User: The target is a STAS/SEC14 domain-containing protein from Arthrobacter.

Target sequence: MAIVTMTETGNVPEPSYEGITRIVLPAGATITGDMATAASAAVIKAADGGRRPLMLVISGVSSITREARTVYGGATVSTAIAVVGASPVDRVIGNFLLGGAAPACPNQFFCSEADALAWLERYLDEQ

Starting minibinder sequence: SEEFELFLKAAAVFADAGAEISRDGNRLIIEPKDPDLPLLVTMEVSDDGEVTEFKFNGKYVSLDEEFIRKLREKRGNPKKVAELMEKRASQ

In silico complex, binder last:
Amino acid sequence: MAIVTMTETGNVPEPSYEGITRIVLPAGATITGDMATAASAAVIKAADGGRRPLMLVISGVSSITREARTVYGGATVSTAIAVVGASPVDRVIGNFLLGGAAPACPNQFFCSEADALAWLERYLDEQ
Amino acid sequence: SEEFELFLKAAAVFADAGAEISRDGNRLIIEPKDPDLPLLVTMEVSDDGEVTEFKFNGKYVSLDEEFIRKLREKRGNPKKVAELMEKRASQ
Repeated sequence: MAIVTMTETGNVPEPSYEGITRIVLPAGATITGDMATAASAAVIKAADGGRRPLMLVISGVSSITREARTVYGGATVSTAIAVVGASPVDRVIGNFLLGGAAPACPNQFFCSEADALAWLERYLDEQ
Repeated sequence: SEEFELFLKAAAVFADAGAEISRDGNRLIIEPKDPDLPLLVTMEVSDDGEVTEFKFNGKYVSLDEEFIRKLREKRGNPKKVAELMEKRASQ
């Protein structure tokens, strides 16, 4: 069992993320190739030799470089990727990830973590 | 909205063409980092998802499903994508 849990704000209990890797990108930042590579390394470590669904939270991100998109498109240890944002601007930026050289796994944008979790549960890899 | 959904489809083509995206409040700036390709797209979207501006190199551009299909046929070819956008913006 691998759990990557972040308590963001407030004291709302976190939904169960068992078996799902969650990465939160910093709001207000430009996501560089180096930052994407570091996030990819964390995803690989959490997968612990296997494959897991990924929740990638991009709420409030300012820009995504071409190099970062390339890292996203090369993801191989995720059974599915849910890109999560809050605003219409987030949706455009998230869709920019989905429109590039996409990873081989299913990937989709969501406006809420709850909806993303429900979708990612289909892709839990018990083997 | 229908217009927002068409813009999302166009943005996927721009991503395939190697553009980068950044935000400035409710504005989005999409541009290549290739100095030989002057391709600047700007968009403004309201908090409720309505597109309030869509421009290519400073000129308003309209989108429809047929034009999106033409753009998708040239995905991965930034020069051809830019040519299509330029022609559209001149109409």

Model: All structures and binding effects here are model predictions, so experiments could show something different.

User: How does S22A affect the binder's recognition of the target?

Model: Predicted recognition looks essentially the same. Binder S22, on the first strand, only grazes target S62 and S63, and alanine does likewise, so the hydroxyl seems to contribute little. The starting sequence remains the working design.

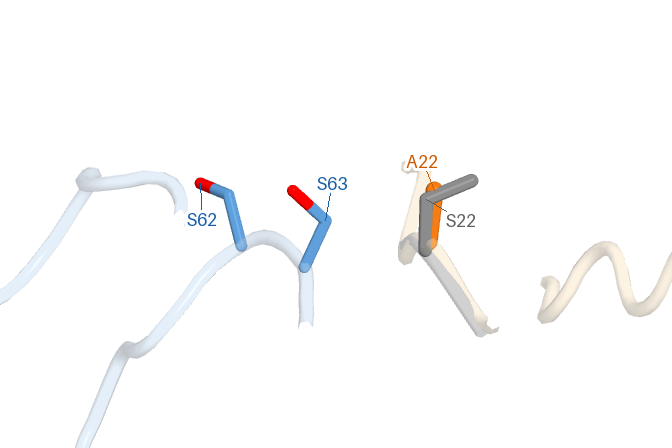
S22A beside target S62 and S63, with the old side chain gray, the new one orange and target residues blue. Throughout, dashed lines are the polar contacts of just the one model drawn; only those that persist from model to model count as bonds in the text.

User: Is A15L expected to increase affinity for the target?

Model: No, a large decrease is expected. Binder A15, in the first helix, rests against target F96 and hydrogen-bonds through its backbone to target R69. Leucine touches both, but that bond disappears, as does the one from binder R23 to the backbone of target V61. The extra bulk probably keeps the helix from sitting close.

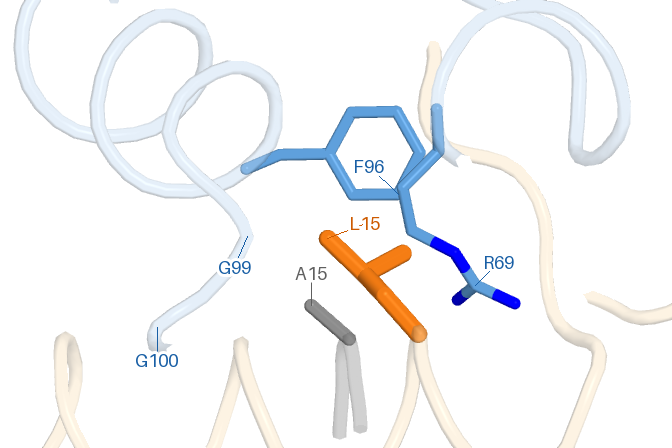
A15L with target R69, F96, G99 and G100.

User: Is E20Y an upgrade over the working design?

Model: No, it's a predicted downgrade. Binder E20, on the first strand, lies against target T65 and R66 and hydrogen-bonds to the R66 backbone. Tyrosine loses that bond and only brushes target R66 and F96. The glutamate's fit appears to outweigh any repulsion from nearby target E67.

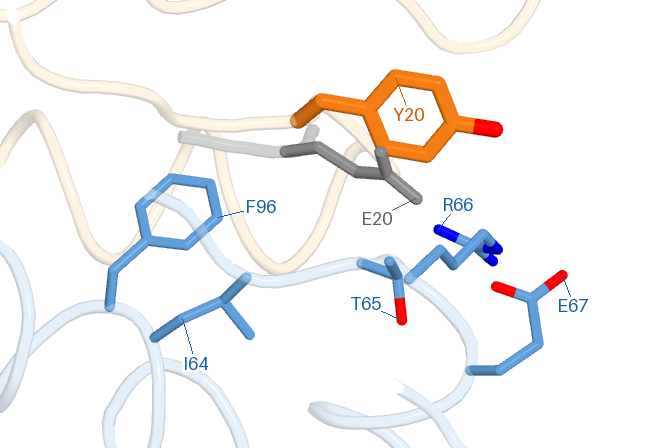
E20Y with target T65, R66, E67 and F96.

User: What does E20F do to recognition?

Model: Recognition is predicted to suffer. Phenylalanine keeps contact with target T65 but has no polar group to bond to the R66 backbone. Both aromatic substitutions give up this bond, which suggests that it matters and that a ring cannot make up for it.

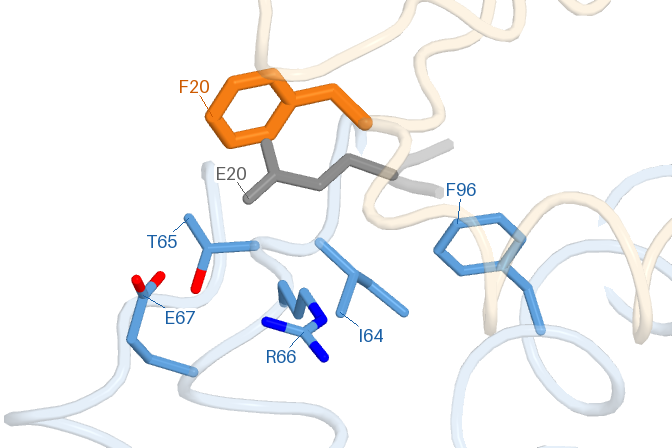
E20F with target T65, R66, E67 and F96.

User: Should we expect higher affinity from V45P?

Model: No, a steep drop is expected. Binder V45, on the third strand, meets target P88 and V89. Proline still touches both, but binder E20 loses its contact with target T65 and its bond to R66. Proline lacks the backbone NH used in strand pairing, so it may distort the binder's sheet.

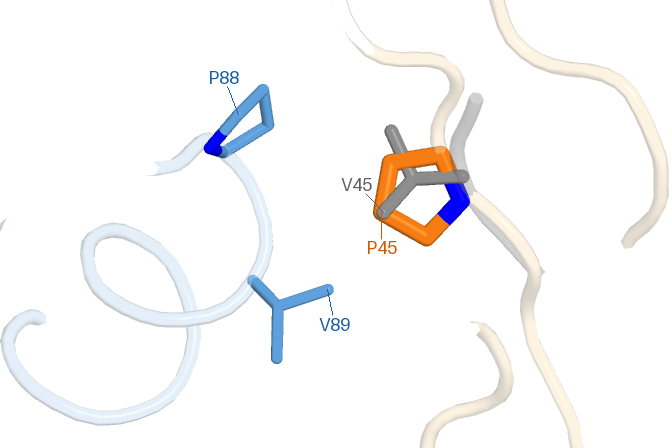
V45P beside target P88 and V89.

User: Would V45Y be an upgrade?

Model: No, the prediction is a major downgrade. Tyrosine reaches target V89 but loses P88, and binder F14 slips off target F96. Taken with the proline result, this suggests the site needs a compact side chain that suits a strand, as valine does.

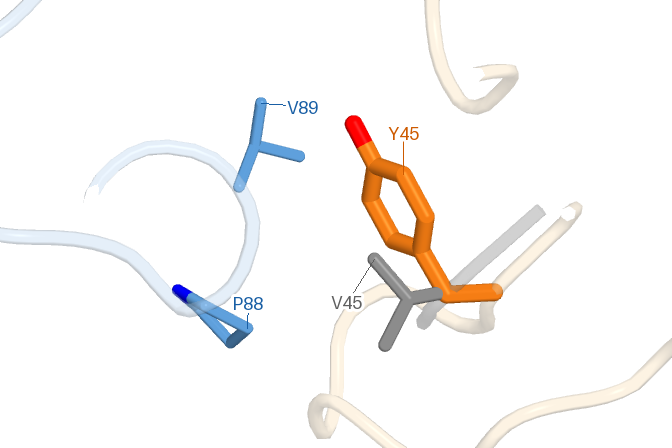
V45Y beside target P88 and V89.

User: Could you help me understand the effect of L28R on recognition?

Model: Modelled recognition suffers badly. Binder L28, on the second strand, nestles against target V89, V92 and I93. Arginine reaches the same residues but brings a charge into a hydrophobic patch, which is probably costly. Binder R23 also loses its contact with target I93 and its bond to V61.

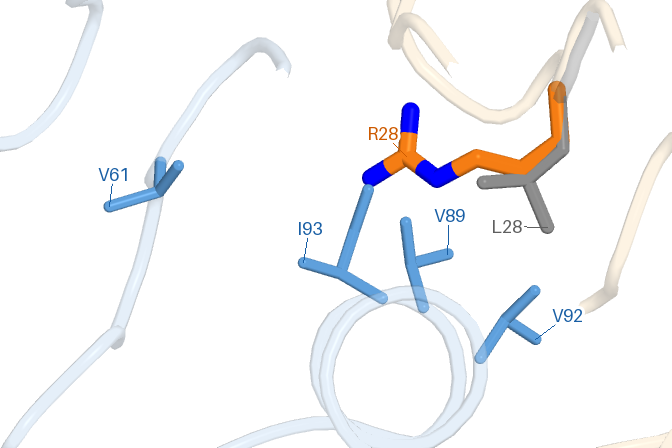
L28R with target V61, V89, V92 and I93.

User: Is L8R expected to raise affinity?

Model: No, a decrease is expected. Binder L8, in the first helix, lies against target R91, V92 and N95, with a backbone hydrogen bond to N95. Arginine retains only the contact with N95, without the bond. Uncovering V92 and putting a positive charge near R91 are both plausible costs.

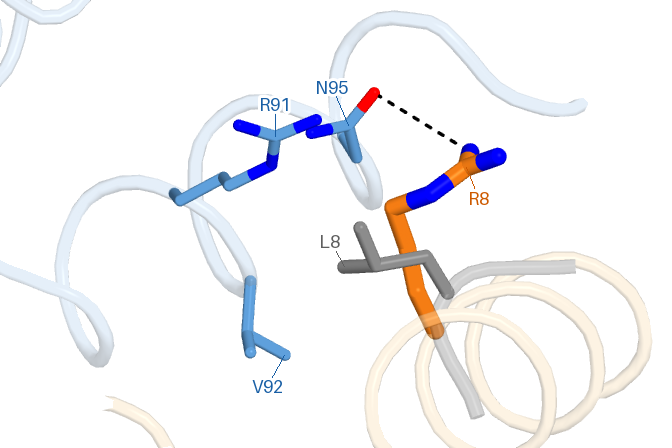
L8R with target R91, V92 and N95.

User: Does I21F count as an upgrade?

Model: No, it is modelled as a downgrade. Binder I21 sits against target I93 and F96 while its backbone hydrogen-bonds to that of target I64. Phenylalanine keeps the hydrophobic contacts and adds contact with S63 and I64, but the backbone bond is gone. The larger ring may push the two chains apart there.

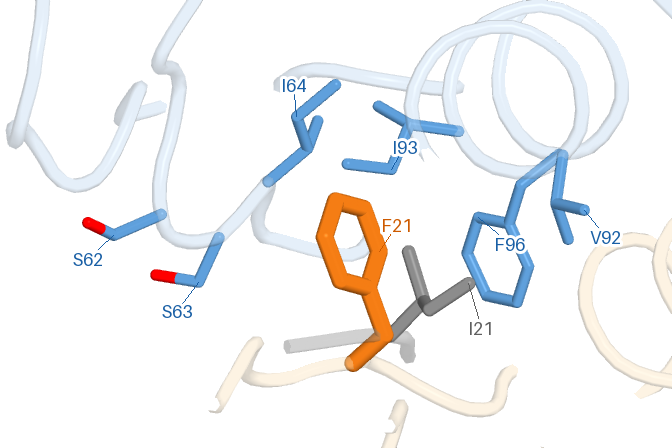
I21F with target S63, I64, I93 and F96.

User: How does recognition respond to A11V?

Model: Predicted recognition improves. Binder A11, in the first helix, touches only target F96, whereas valine also reaches V92, probably filling spare room on this hydrophobic surface. Binder D16 gains contact with target G100 and a salt bridge to R69, although that bridge also appears in the weaker E20 and I21 candidates. Binder A15 now leans on R69 instead of bonding to it. A11V joins the working design.

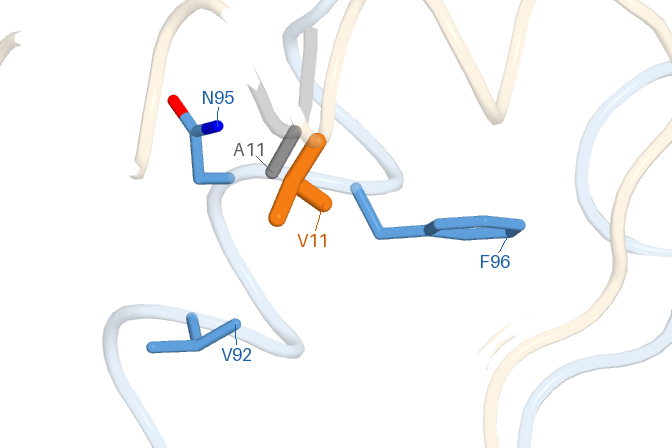
A11V with target V92, N95 and F96.

User: With V11 in place, is P32F expected to increase affinity?

Model: No, essentially no change is expected. Binder position 32 is in a loop, and neither proline nor phenylalanine makes lasting contact with the target, so the ring seems to have nothing to engage. P32 stays.

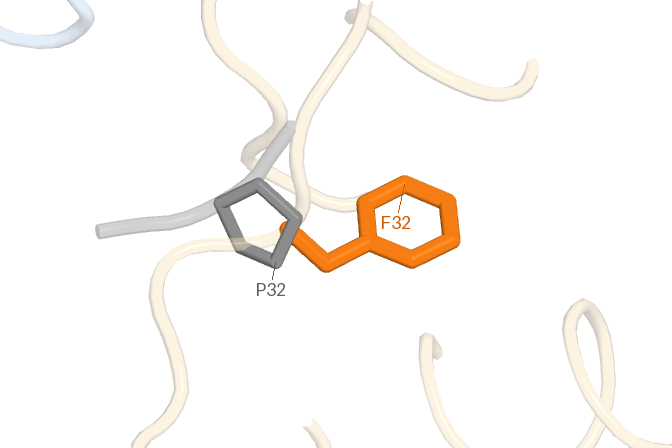
P32F, with no target residue close enough to be drawn.

User: Is L8T an upgrade over the working design?

Model: No, it's a predicted sideways move, so L8 stays. Threonine gives up leucine's contact with target R91 and the backbone bond to N95, but still touches V92 and N95. Arginine, tried before V11 was added, lost V92 as well, so an uncharged side chain covering V92 may be what counts here.

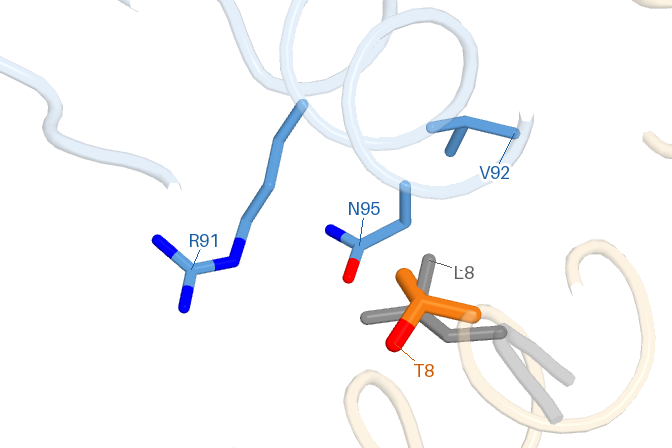
L8T with target R91, V92 and N95.

User: What effect does K33R have on recognition?

Model: Recognition looks much the same in the prediction. In this comparison, neither lysine nor arginine at this binder loop position holds a stable contact with the target, and the positive charge is conserved. K33 is kept.

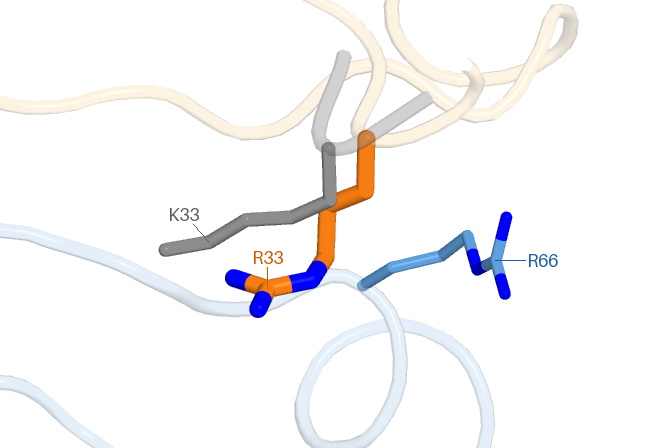
K33R near target R66.

User: Is a gain in affinity expected from A15Q?

Model: No, a loss is expected. In the working design, A15 touches target R69 and F96, and glutamine keeps only F96. Binder D16 also leaves target G100, and binder E20 loses its bond to the R66 backbone. As with leucine, a longer side chain seems to crowd this spot, even when it is polar.

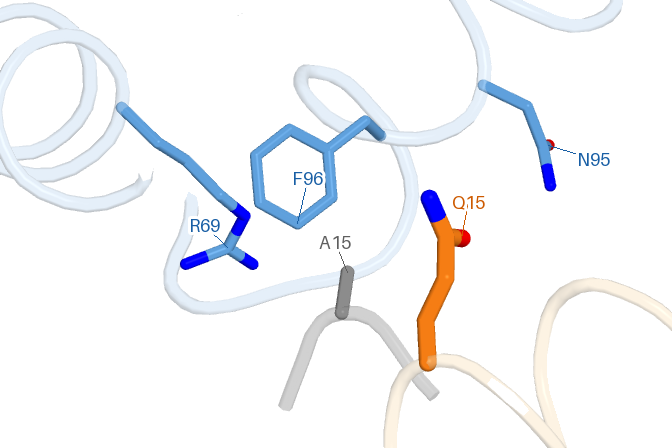
A15Q with target R69, N95 and F96.

User: Would A15G be an upgrade?

Model: Yes, it's a predicted upgrade. Glycine gives up alanine's contacts with target R69 and F96, but the backbone at binder positions 15 and 12 now hydrogen-bonds to R69. Binder I21 also gains contact with target I64, and binder R75 with target A101. Glycine usually costs helix stability, yet here it probably lets R69 approach the backbone, which fits the poor results with larger residues. A15G joins A11V in the working design.

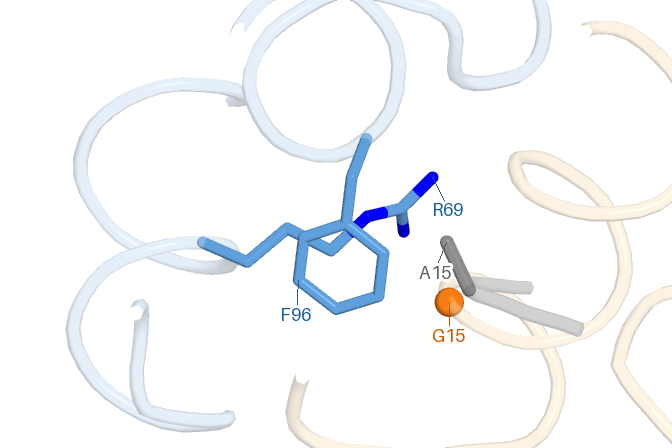
A15G beside target R69 and F96.

User: How does E44R change recognition?

Model: Predicted recognition is essentially unchanged. Binder position 44, on the third strand, has no persistent target contact with either charge. A new hydrogen bond from binder R75 to the backbone of target G99 brings no clear benefit, and E44 stays.

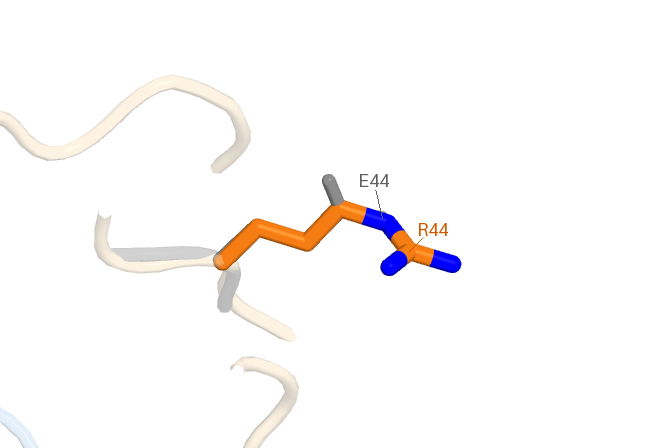
E44R, with no target residue near enough to be shown.

User: Is E5N expected to increase affinity?

Model: No, it is expected to stay about the same. Binder E5, in the first helix, forms a salt bridge with target R91, which asparagine merely skims. The bridge seems dispensable, perhaps because water competes for charges at the rim of an interface. The substitution is not adopted.

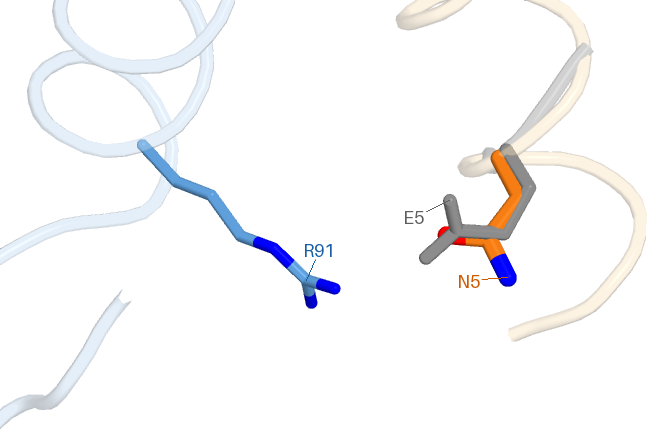
E5N beside target R91.

User: Is I29S an upgrade?

Model: No, the model makes it a downgrade, so I29 stays. Neither residue at this position on the binder's second strand keeps contact with the target, so direct contacts don't explain the result. Binder A12 loses its bond to target R69, and binder R75 leaves target A101. Serine may support the sheet less well than isoleucine, shifting the binding face indirectly.

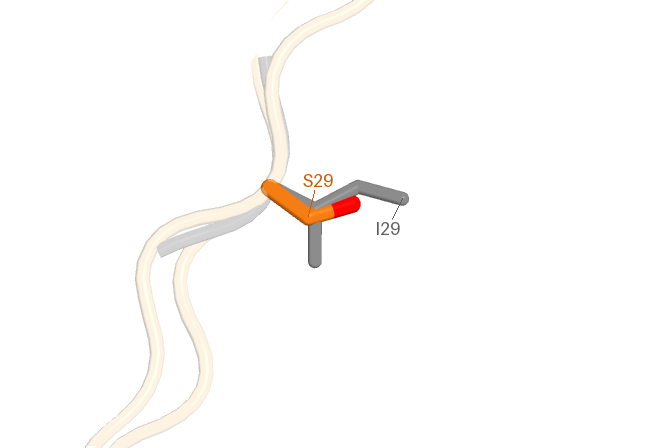
I29S, with no target residue within drawing range.

User: Which design is best overall, and what does this target want from a binder?

Model: The best carries A11V and A15G, and is predicted to bind far better than the starting design, with a confidently modelled interface.

Final sequence: SEEFELFLKAVAVFGDAGAEISRDGNRLIIEPKDPDLPLLVTMEVSDDGEVTEFKFNGKYVSLDEEFIRKLREKRGNPKKVAELMEKRASQ

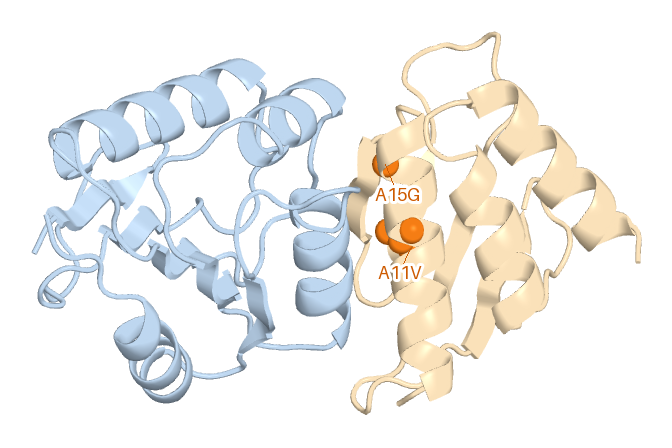
The final complex, with the target pale blue, the binder pale orange and the substitutions A11V and A15G marked as orange spheres.

The predictions favor covering the target's hydrophobic patch of V89, V92, I93 and F96 with well-fitted aliphatic side chains: binder L8, V11, I21 and L28. Valine does better than alanine at position 11, and threonine is tolerated at 8. At 15 they favor glycine, which appears to let target R69 reach the helix backbone, with binder D16 supplying a salt bridge.

Along the binder's first strand, they favor keeping the backbone bonds from I21 to target I64 and from R23 to target S62, along with the bond from E20 to the backbone of target R66. Binder R23 also forms a salt bridge with target D90, though no candidate varies it. V45 and I29 are worth retaining, possibly because they support the sheet. The substitutions tried at binder positions 5, 22, 32, 33 and 44 make little predicted difference.

The predictions argue against arginine at 8 or 28, side chains larger than alanine at 15, aromatic rings at 20, 21 or 45, proline at 45 and serine at 29.